# Design review: a minibinder against a PadR-domain protein

The target is a PadR N-terminal domain-containing transcription regulator from Alphaproteobacteria, and the starting design is an 89-residue minibinder that rests two helices against it. All structures and outcomes here are computed, not measured.

Target sequence: MEPNLVQFKKGVLELCVLALLSRTDSYGYDIASRLSDAIDMGEGTIYPLMRRMQKDGLVSTYFVESSSGPPRKYYTLTETGRRSLEAQRTAWVTFTQAVSTILAPVAKGDTPPHAKDRTGTRNAAATTTDTTGHSPLTVQKPFRNTQP

Starting design: MSMKEVKKELKEIKKNADKLDKEEITDKILEIFFAFAHDNELSDSQTDWAMAELEILLDEFEKGDDDDIKERTEELMEKFLKMLKRVIQ

Backbone model:
Amino acid sequence: MEPNLVQFKKGVLELCVLALLSRTDSYGYDIASRLSDAIDMGEGTIYPLMRRMQKDGLVSTYFVESSSGPPRKYYTLTETGRRSLEAQRTAWVTFTQAVSTILAPVAKGDTPPHAKDRTGTRNAAATTTDTTGHSPLTVQKPFRNTQP
Amino acid sequence: MSMKEVKKELKEIKKNADKLDKEEITDKILEIFFAFAHDNELSDSQTDWAMAELEILLDEFEKGDDDDIKERTEELMEKFLKMLKRVIQ
Repeated sequence: MEPNLVQFKKGVLELCVLALLSRTDSYGYDIASRLSDAIDMGEGTIYPLMRRMQKDGLVSTYFVESSSGPPRKYYTLTETGRRSLEAQRTAWVTFTQAVSTILAPVAKGDTPPHAKDRTGTRNAAATTTDTTGHSPLTVQKPFRNTQP
Repeated sequence: MSMKEVKKELKEIKKNADKLDKEEITDKILEIFFAFAHDNELSDSQTDWAMAELEILLDEFEKGDDDDIKERTEELMEKFLKMLKRVIQ
């Protein structure tokens, strides 16, 4: 729906696939539908990503026979995939903390009432990153992923 | 996406086949499949079954030699269409 939200989701899709597979091997449609449900991304975007991750060596695959249809292709993390997950998780946490600090509203009780307004009020935003203005944001609620 | 529109999209891939690599062809087939599945309201069970078949077709396509990629692309498209017809019957 929102063009900006689509771009944010695309930037985190690989991390999400890695995180799901770190918990258990899964077959492709299970991964794609779980991500589609959790972050509202189409399976048509998720499947090409998973095939690229296999080509990049982040995951490998194997087939498991099914009692009621063709064999299923299961995905599993490689050692390279596990290292990438660690690196991407750390980068994501660091990045999102910095962005959240910049986006945080100034709390009412923290600023003296005499209309001294700016960055001098609270030093939580002594930022070193170059920031470009975003359009008004859609509030990102973490989806109901209860398993941190 | 109707079956008629699928056939139209596959014709476009065929016309441009000498400018596409195997990954691009595979990505286009996947995009067509999910557009078809959504517009025809395939159930999760139908989609899961179809994707298991499609992954096999795509893996076989990518495993083959590049020497005959035009012929193998046509074979992939024929098998893909047959699978779609089976799914909606």

The binder's second helix lays Leu30 and Phe34 on a target helix around Gly44, Tyr47 and Pro48. Its third runs from target Tyr29 past the Pro70 loop and neighboring strands. Acidic binder side chains pair with target Arg51, Arg52, Lys55, Arg72 and Lys73. Each variant is compared with the working design, the best so far.

Variant 1. E31L and F34P replace Glu31, which grazes target Gly44, and Phe34, which covers target Glu43, Gly44 and Tyr47. The predicted hold on the target is much looser. Leu31 packs on Gly44, but Pro34 misses Glu43, and binder Glu23 loses its salt bridge to target Arg52. Proline may distort the helix.

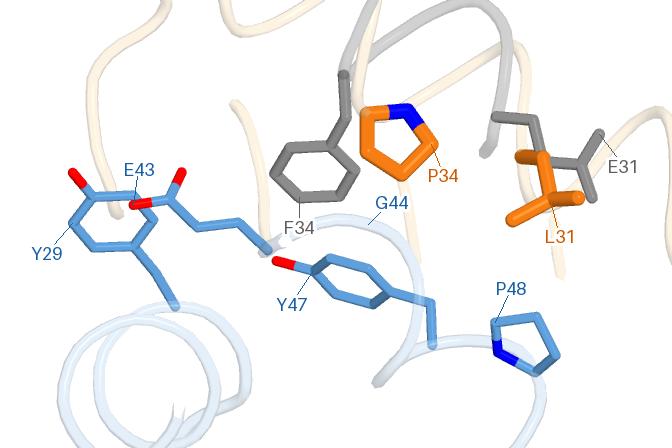
F34P and E31L near target Gly44 and Tyr47, with old side chains gray, new ones orange and target residues blue. Only one of the repeated predictions is pictured each time, with dashes for its possible hydrogen bonds; a bond that most other predictions lack is treated as absent in the text.

Variant 2. E23R, T26I and F34H alter the partner of target Arg52, a residue brushing target Arg51, and the ring on target Tyr47. The computed verdict is strongly unfavorable. His34 hydrogen-bonds to target Glu43 but leaves Tyr47, while Ile26 still only brushes Arg51. Arg23 finds no steady partner, plausibly repelled by Arg52.

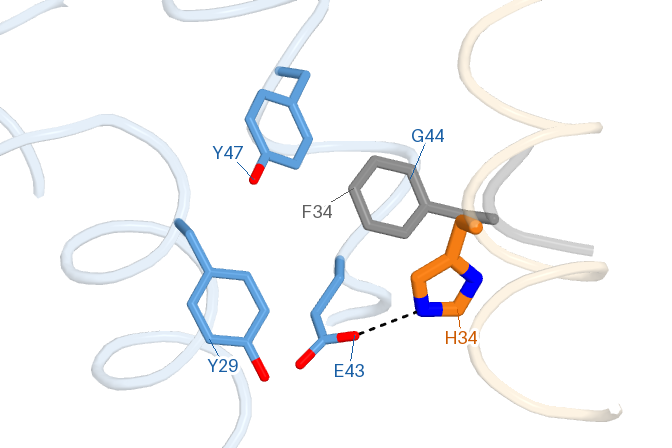
F34H beside target Glu43, Gly44 and Tyr47.

Variant 3. A52P, E55R and D59L replace Ala52, on target Pro70; Glu55, bonded to target Tyr47, Tyr75 and Lys73; and Asp59, paired with target Arg51 and Lys73. Predicted affinity declines sharply. No reliable pose emerges, perhaps because two acids leave a basic surface while proline strains the helix.

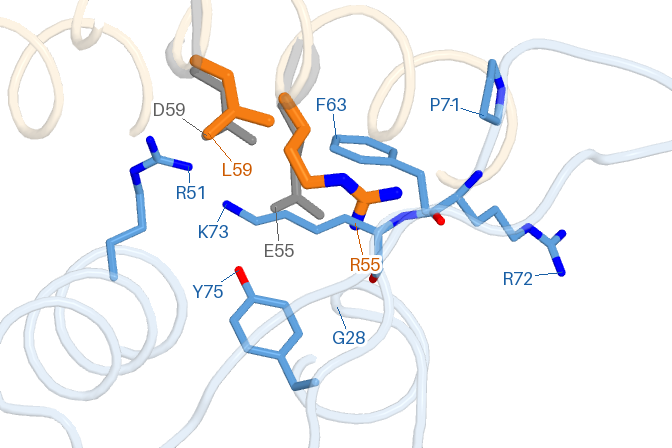
E55R and D59L overlaid on the working design's pose, near target Arg51, Lys73 and Tyr75.

Variant 4. L30F, F34V and A52L change residues lying on target Pro48, Tyr47 and Pro70, respectively. The modelled grip is far weaker. The binder cannot be placed with confidence. All three positions stay hydrophobic, so shape is the likelier problem.

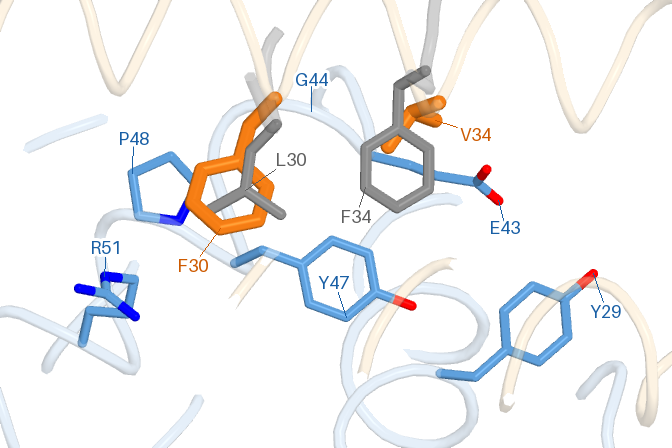
L30F and F34V near target Gly44, Tyr47 and Pro48.

Variant 5. L20M, E53L and E62D involve Leu20, without steady target contact; Glu53, skimming target Pro70; and Glu62, paired with target Arg51 and Lys55. The predicted verdict is favorable, and this becomes the working design. Leu53 packs on Pro70, Asp62 keeps only Arg51, and Met20 stays clear. Binder Leu58 also settles on Arg51. Leucine against the nonpolar proline ring may help, though no replacement is isolated.

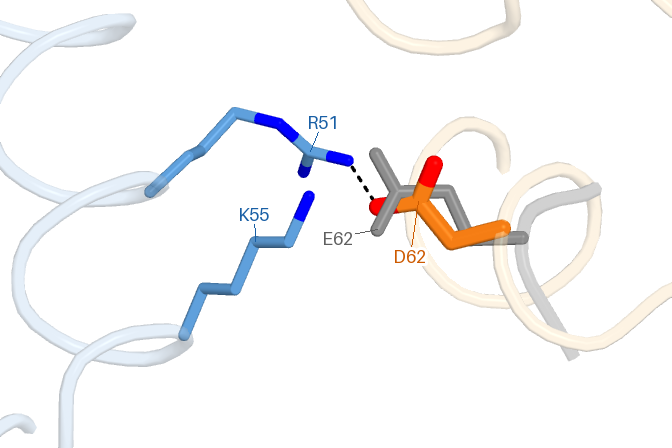
E62D with target Arg51 and Lys55.

Variant 6. F34Y adds a hydroxyl to the ring on target Glu43, Gly44 and Tyr47, while D59N neutralizes the partner of target Arg51 and Lys73. Expected affinity falls steeply. There is no dependable pose, so either a poorly accommodated hydroxyl or the missing charge could be responsible.

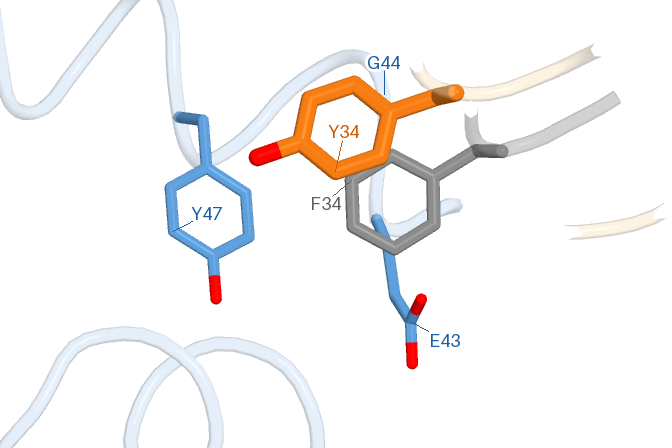
F34Y near target Glu43, Gly44 and Tyr47.

Variant 7. A52Q and E55K replace Ala52, now against target Pro70 and Arg72, and Glu55, against target Tyr47, Lys73 and Tyr75. The computed hold is much looser. The binder shifts pose, leaving Gln52 without steady contact and Lys55 grazing target Glu43. Repulsion from Lys73 is a plausible cause.

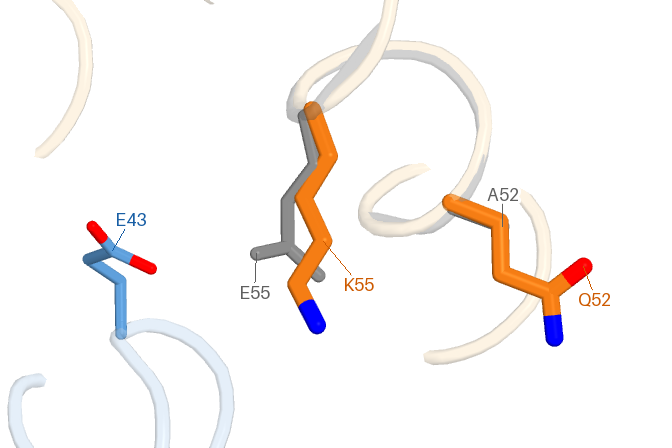
E55K and A52Q near target Glu43, with the earlier binder overlaid on the new pose.

Variant 8. F34N, I56L and L58W change residues packed on target Tyr47, Phe63 and Arg51, respectively. The predicted verdict is neutral, and the working design stays. Asn34 only skims target Glu43 and Gly44, Leu56 keeps Phe63, and Trp58 spans Tyr47 and Arg51. Binder Asp44 and Asp59 lose their bonds to target Tyr29 and Arg51. The tryptophan may make up for the ring lost from Tyr47.

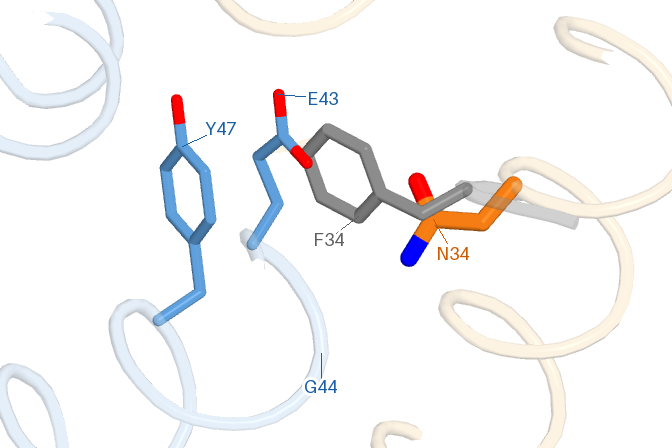
F34N beside target Glu43, Gly44 and Tyr47.

Variant 9. H38Y and M51A replace His38, which brushes target Glu43, and Met51, which packs on target Tyr47. Predicted affinity improves, and both replacements join the working design. Tyr38 makes no steady contact, Ala51 scarcely reaches Tyr47, and binder Glu23 gains a salt bridge to target Lys55. A smaller residue may let the helices seat better, but the contacts do not establish this.

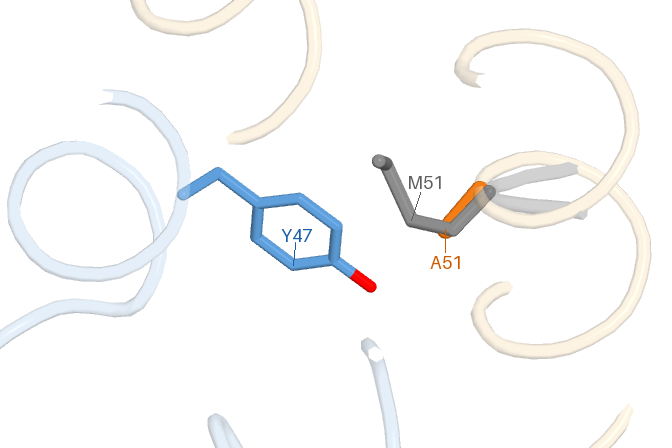
M51A beside target Tyr47.

Variant 10. D27N, T47V and I56M alter residues on target Pro48, Tyr29, and the Phe63 and Pro71 pair, respectively. The modelled hold is neither tighter nor looser, so none is kept. Each new side chain retains its packing partners, suggesting that these positions accept similarly sized substitutes.

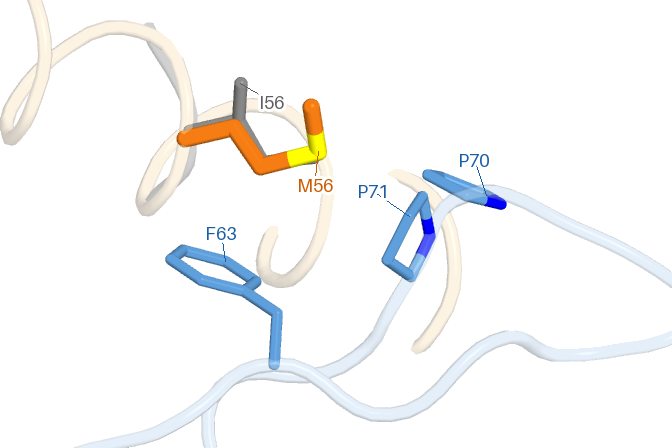
I56M with target Phe63, Pro70 and Pro71.

Variant 11. F34R, D48E and L58K change Phe34, on target Tyr47; Asp48, on target Tyr29 and paired with Arg72; and Leu58, on target Arg51. The computed verdict is heavily unfavorable. No credible pose results. Trading hydrophobic packing for positive charge, especially beside Arg51, is a likely cost.

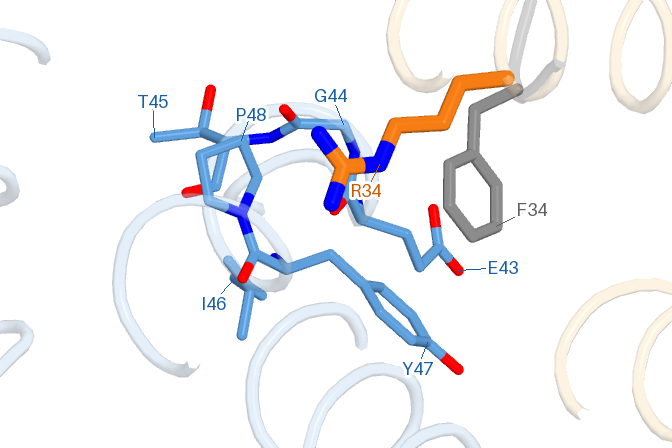
F34R overlaid on the working design's pose, near target Glu43, Gly44 and Tyr47.

Variant 12. L30M, A52N and E55S replace Leu30, on target Tyr47 and Pro48; Ala52, on target Pro70 and Arg72; and Glu55, bonded to target Tyr75. Predicted affinity drops markedly. Met30 loses Pro48, Asn52 hydrogen-bonds to the target backbone at Pro71 and Lys73, and Ser55 bonds to Lys73. Binder Trp49, Leu53 and Ile56 come off the target's loop prolines, and the new bonds apparently cannot repay that packing.

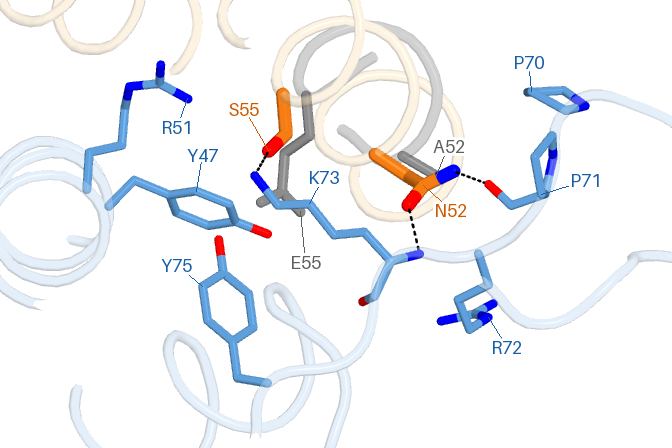
E55S and A52N near target Pro71, Lys73 and Tyr75.

Variant 13. L30R, L53R and I56V change residues on target Pro48, Pro70 and Phe63, respectively. The expected grip is far looser. The binder's position is unresolved, probably because arginines suit neither these nonpolar contacts nor the basic surroundings.

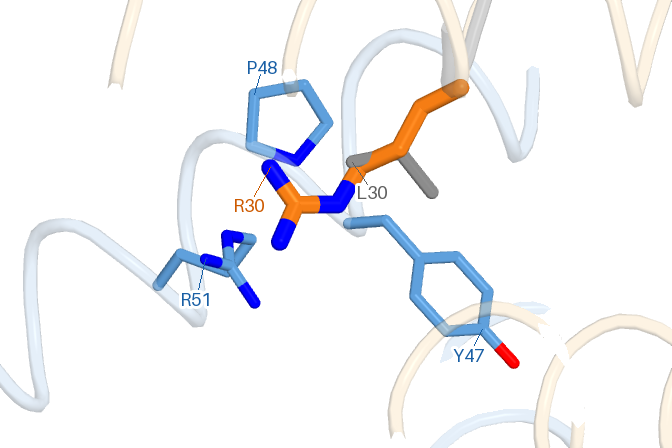
L30R overlaid on the working design's pose, near target Tyr47, Pro48 and Arg51.

Variant 14. E23D, D44A and E55D shorten Glu23, paired with target Arg52 and Lys55; Asp44, bonded to target Tyr29; and Glu55, bonded to target Tyr75. The predicted verdict is unfavorable. Asp23 keeps only Lys55, Ala44 grazes Tyr29, and Asp55 packs on target Lys73 but misses Tyr47 and Tyr75. Reach seems to matter as well as charge.

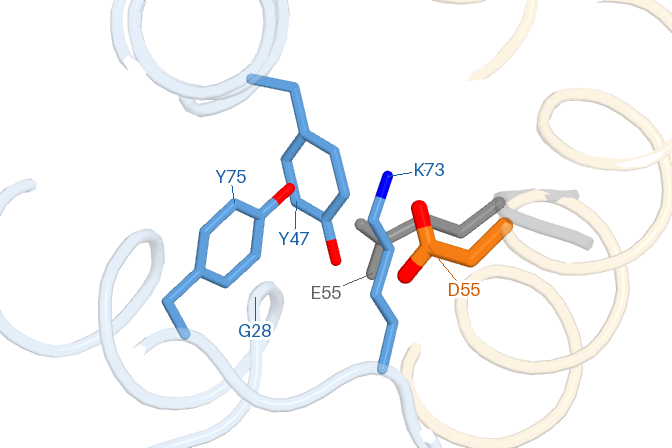
E55D with target Tyr47, Lys73 and Tyr75.

Variant 15. F34N and E55R replace two residues that share target Tyr47, with Glu55 also meeting target Lys73 and Tyr75. Computed affinity declines greatly. No trustworthy pose appears. Asn34 was tolerated in variant 8, which casts suspicion on Arg55, although Trp58 is absent here.

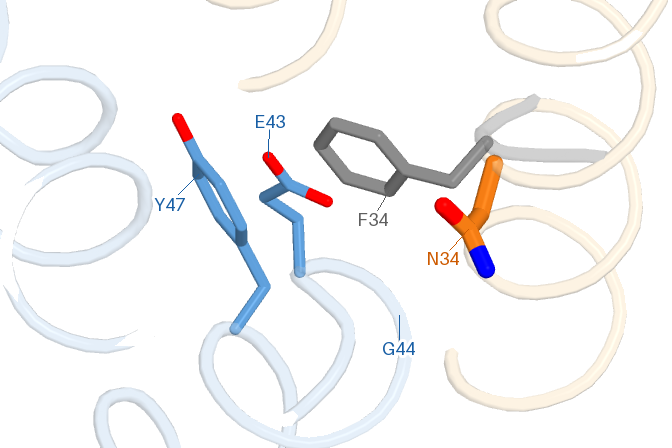
F34N overlaid on the working design's pose, near target Glu43, Gly44 and Tyr47.

Variant 16. L30I, D44E and L58F alter the residues on target Pro48, Tyr29 and Arg51, respectively. The predicted hold is looser. Ile30 keeps its partners and adds target Gly44, and Phe58 stays on Arg51. However, Glu44 loses the Tyr29 hydrogen bond, and binder Asp59 its Arg51 salt bridge. Variant 8 tolerated both losses, so they do not fully explain the result.

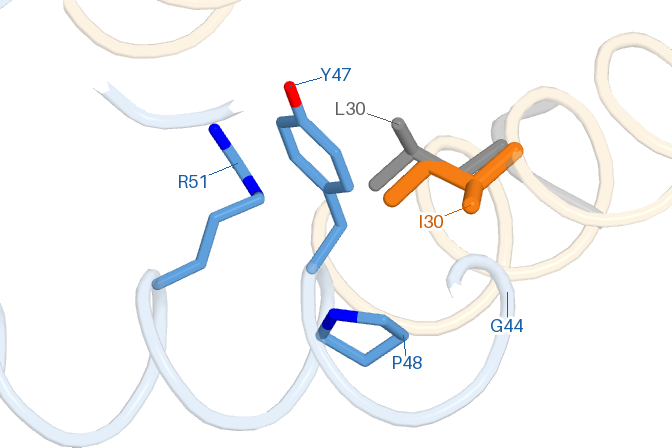
L30I with target Gly44, Tyr47 and Pro48.

Variant 17. T47S, W49Y and A52V replace Thr47, on target Tyr29, and Trp49 and Ala52, both on target Pro70. The modelled verdict is strongly unfavorable. Those contacts persist and Tyr49 adds target Gly69, though Val52 lacks alanine's contact with target Arg72. Valine may crowd the loop, but the contacts hardly account for so large an effect.

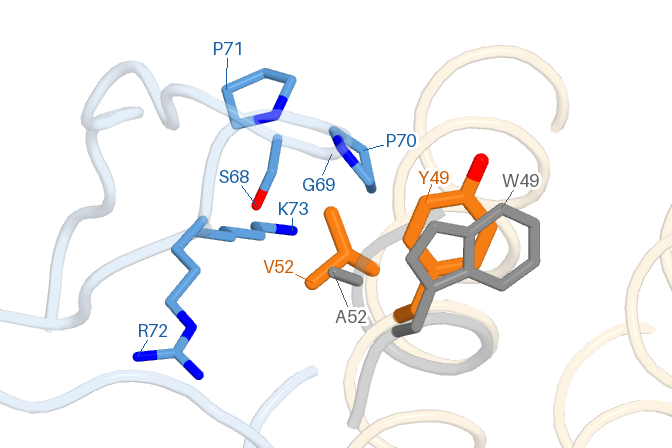
A52V and W49Y near target Gly69, Pro70 and Arg72.

Variant 18. D44P, A51S and E55K change Asp44, bonded to target Tyr29; Ala51, skimming target Tyr47; and Glu55, between target Tyr47, Lys73 and Tyr75. Predicted affinity falls sharply. In a different pose, Pro44 and Ser51 lack steady contacts and Lys55 pairs with target Glu43. As in variant 7, charge reversal may displace the binder.

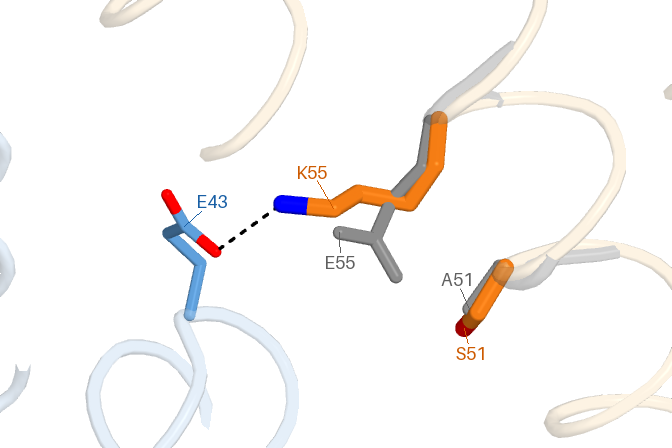
E55K and A51S near target Glu43, with the earlier binder overlaid on the new pose.

The best design is variant 9, carrying L20M, H38Y, M51A, E53L and E62D. It is predicted to bind far better than the starting design, with a confidently modelled interface.

Final design: MSMKEVKKELKEIKKNADKMDKEEITDKILEIFFAFAYDNELSDSQTDWAAALLEILLDEFDKGDDDDIKERTEELMEKFLKMLKRVIQ

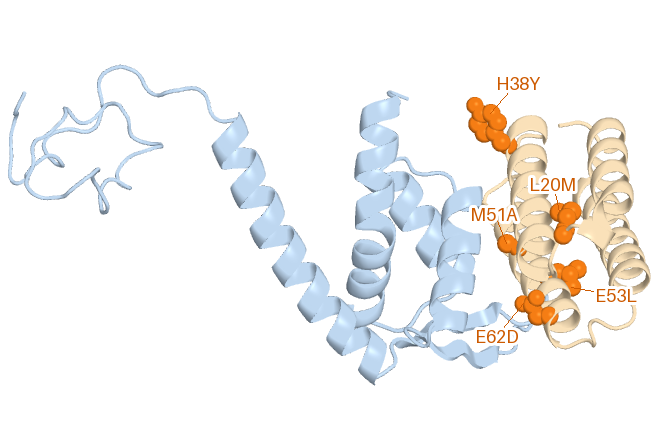
The final complex, with the target pale blue, the binder pale orange and side chains that differ from the start as orange spheres.

The predictions favor a binder that combines close hydrophobic packing with acids facing the target's basic residues. Binder position 55 prefers glutamate, long enough to reach target Tyr47 and Tyr75 beside Lys73; every variant replacing it fares worse. Binder Glu23, Asp48, Asp59 and Asp62 supply salt bridges, and Asp44 bonds to target Tyr29.

For packing, the predictions favor binder Leu30 and Phe34 over the target's Tyr47 region, though Phe34 appears dispensable in one variant with Trp58. Target Pro70 suits binder Trp49 and Leu53 around a small Ala52, and binder position 56 accepts several aliphatic side chains against target Phe63. They disfavor positive charges on this face, prolines in the contacting helices, larger residues at binder position 52 and shorter acids at 23 and 55. Because replacements always come in groups, each of these preferences remains an inference.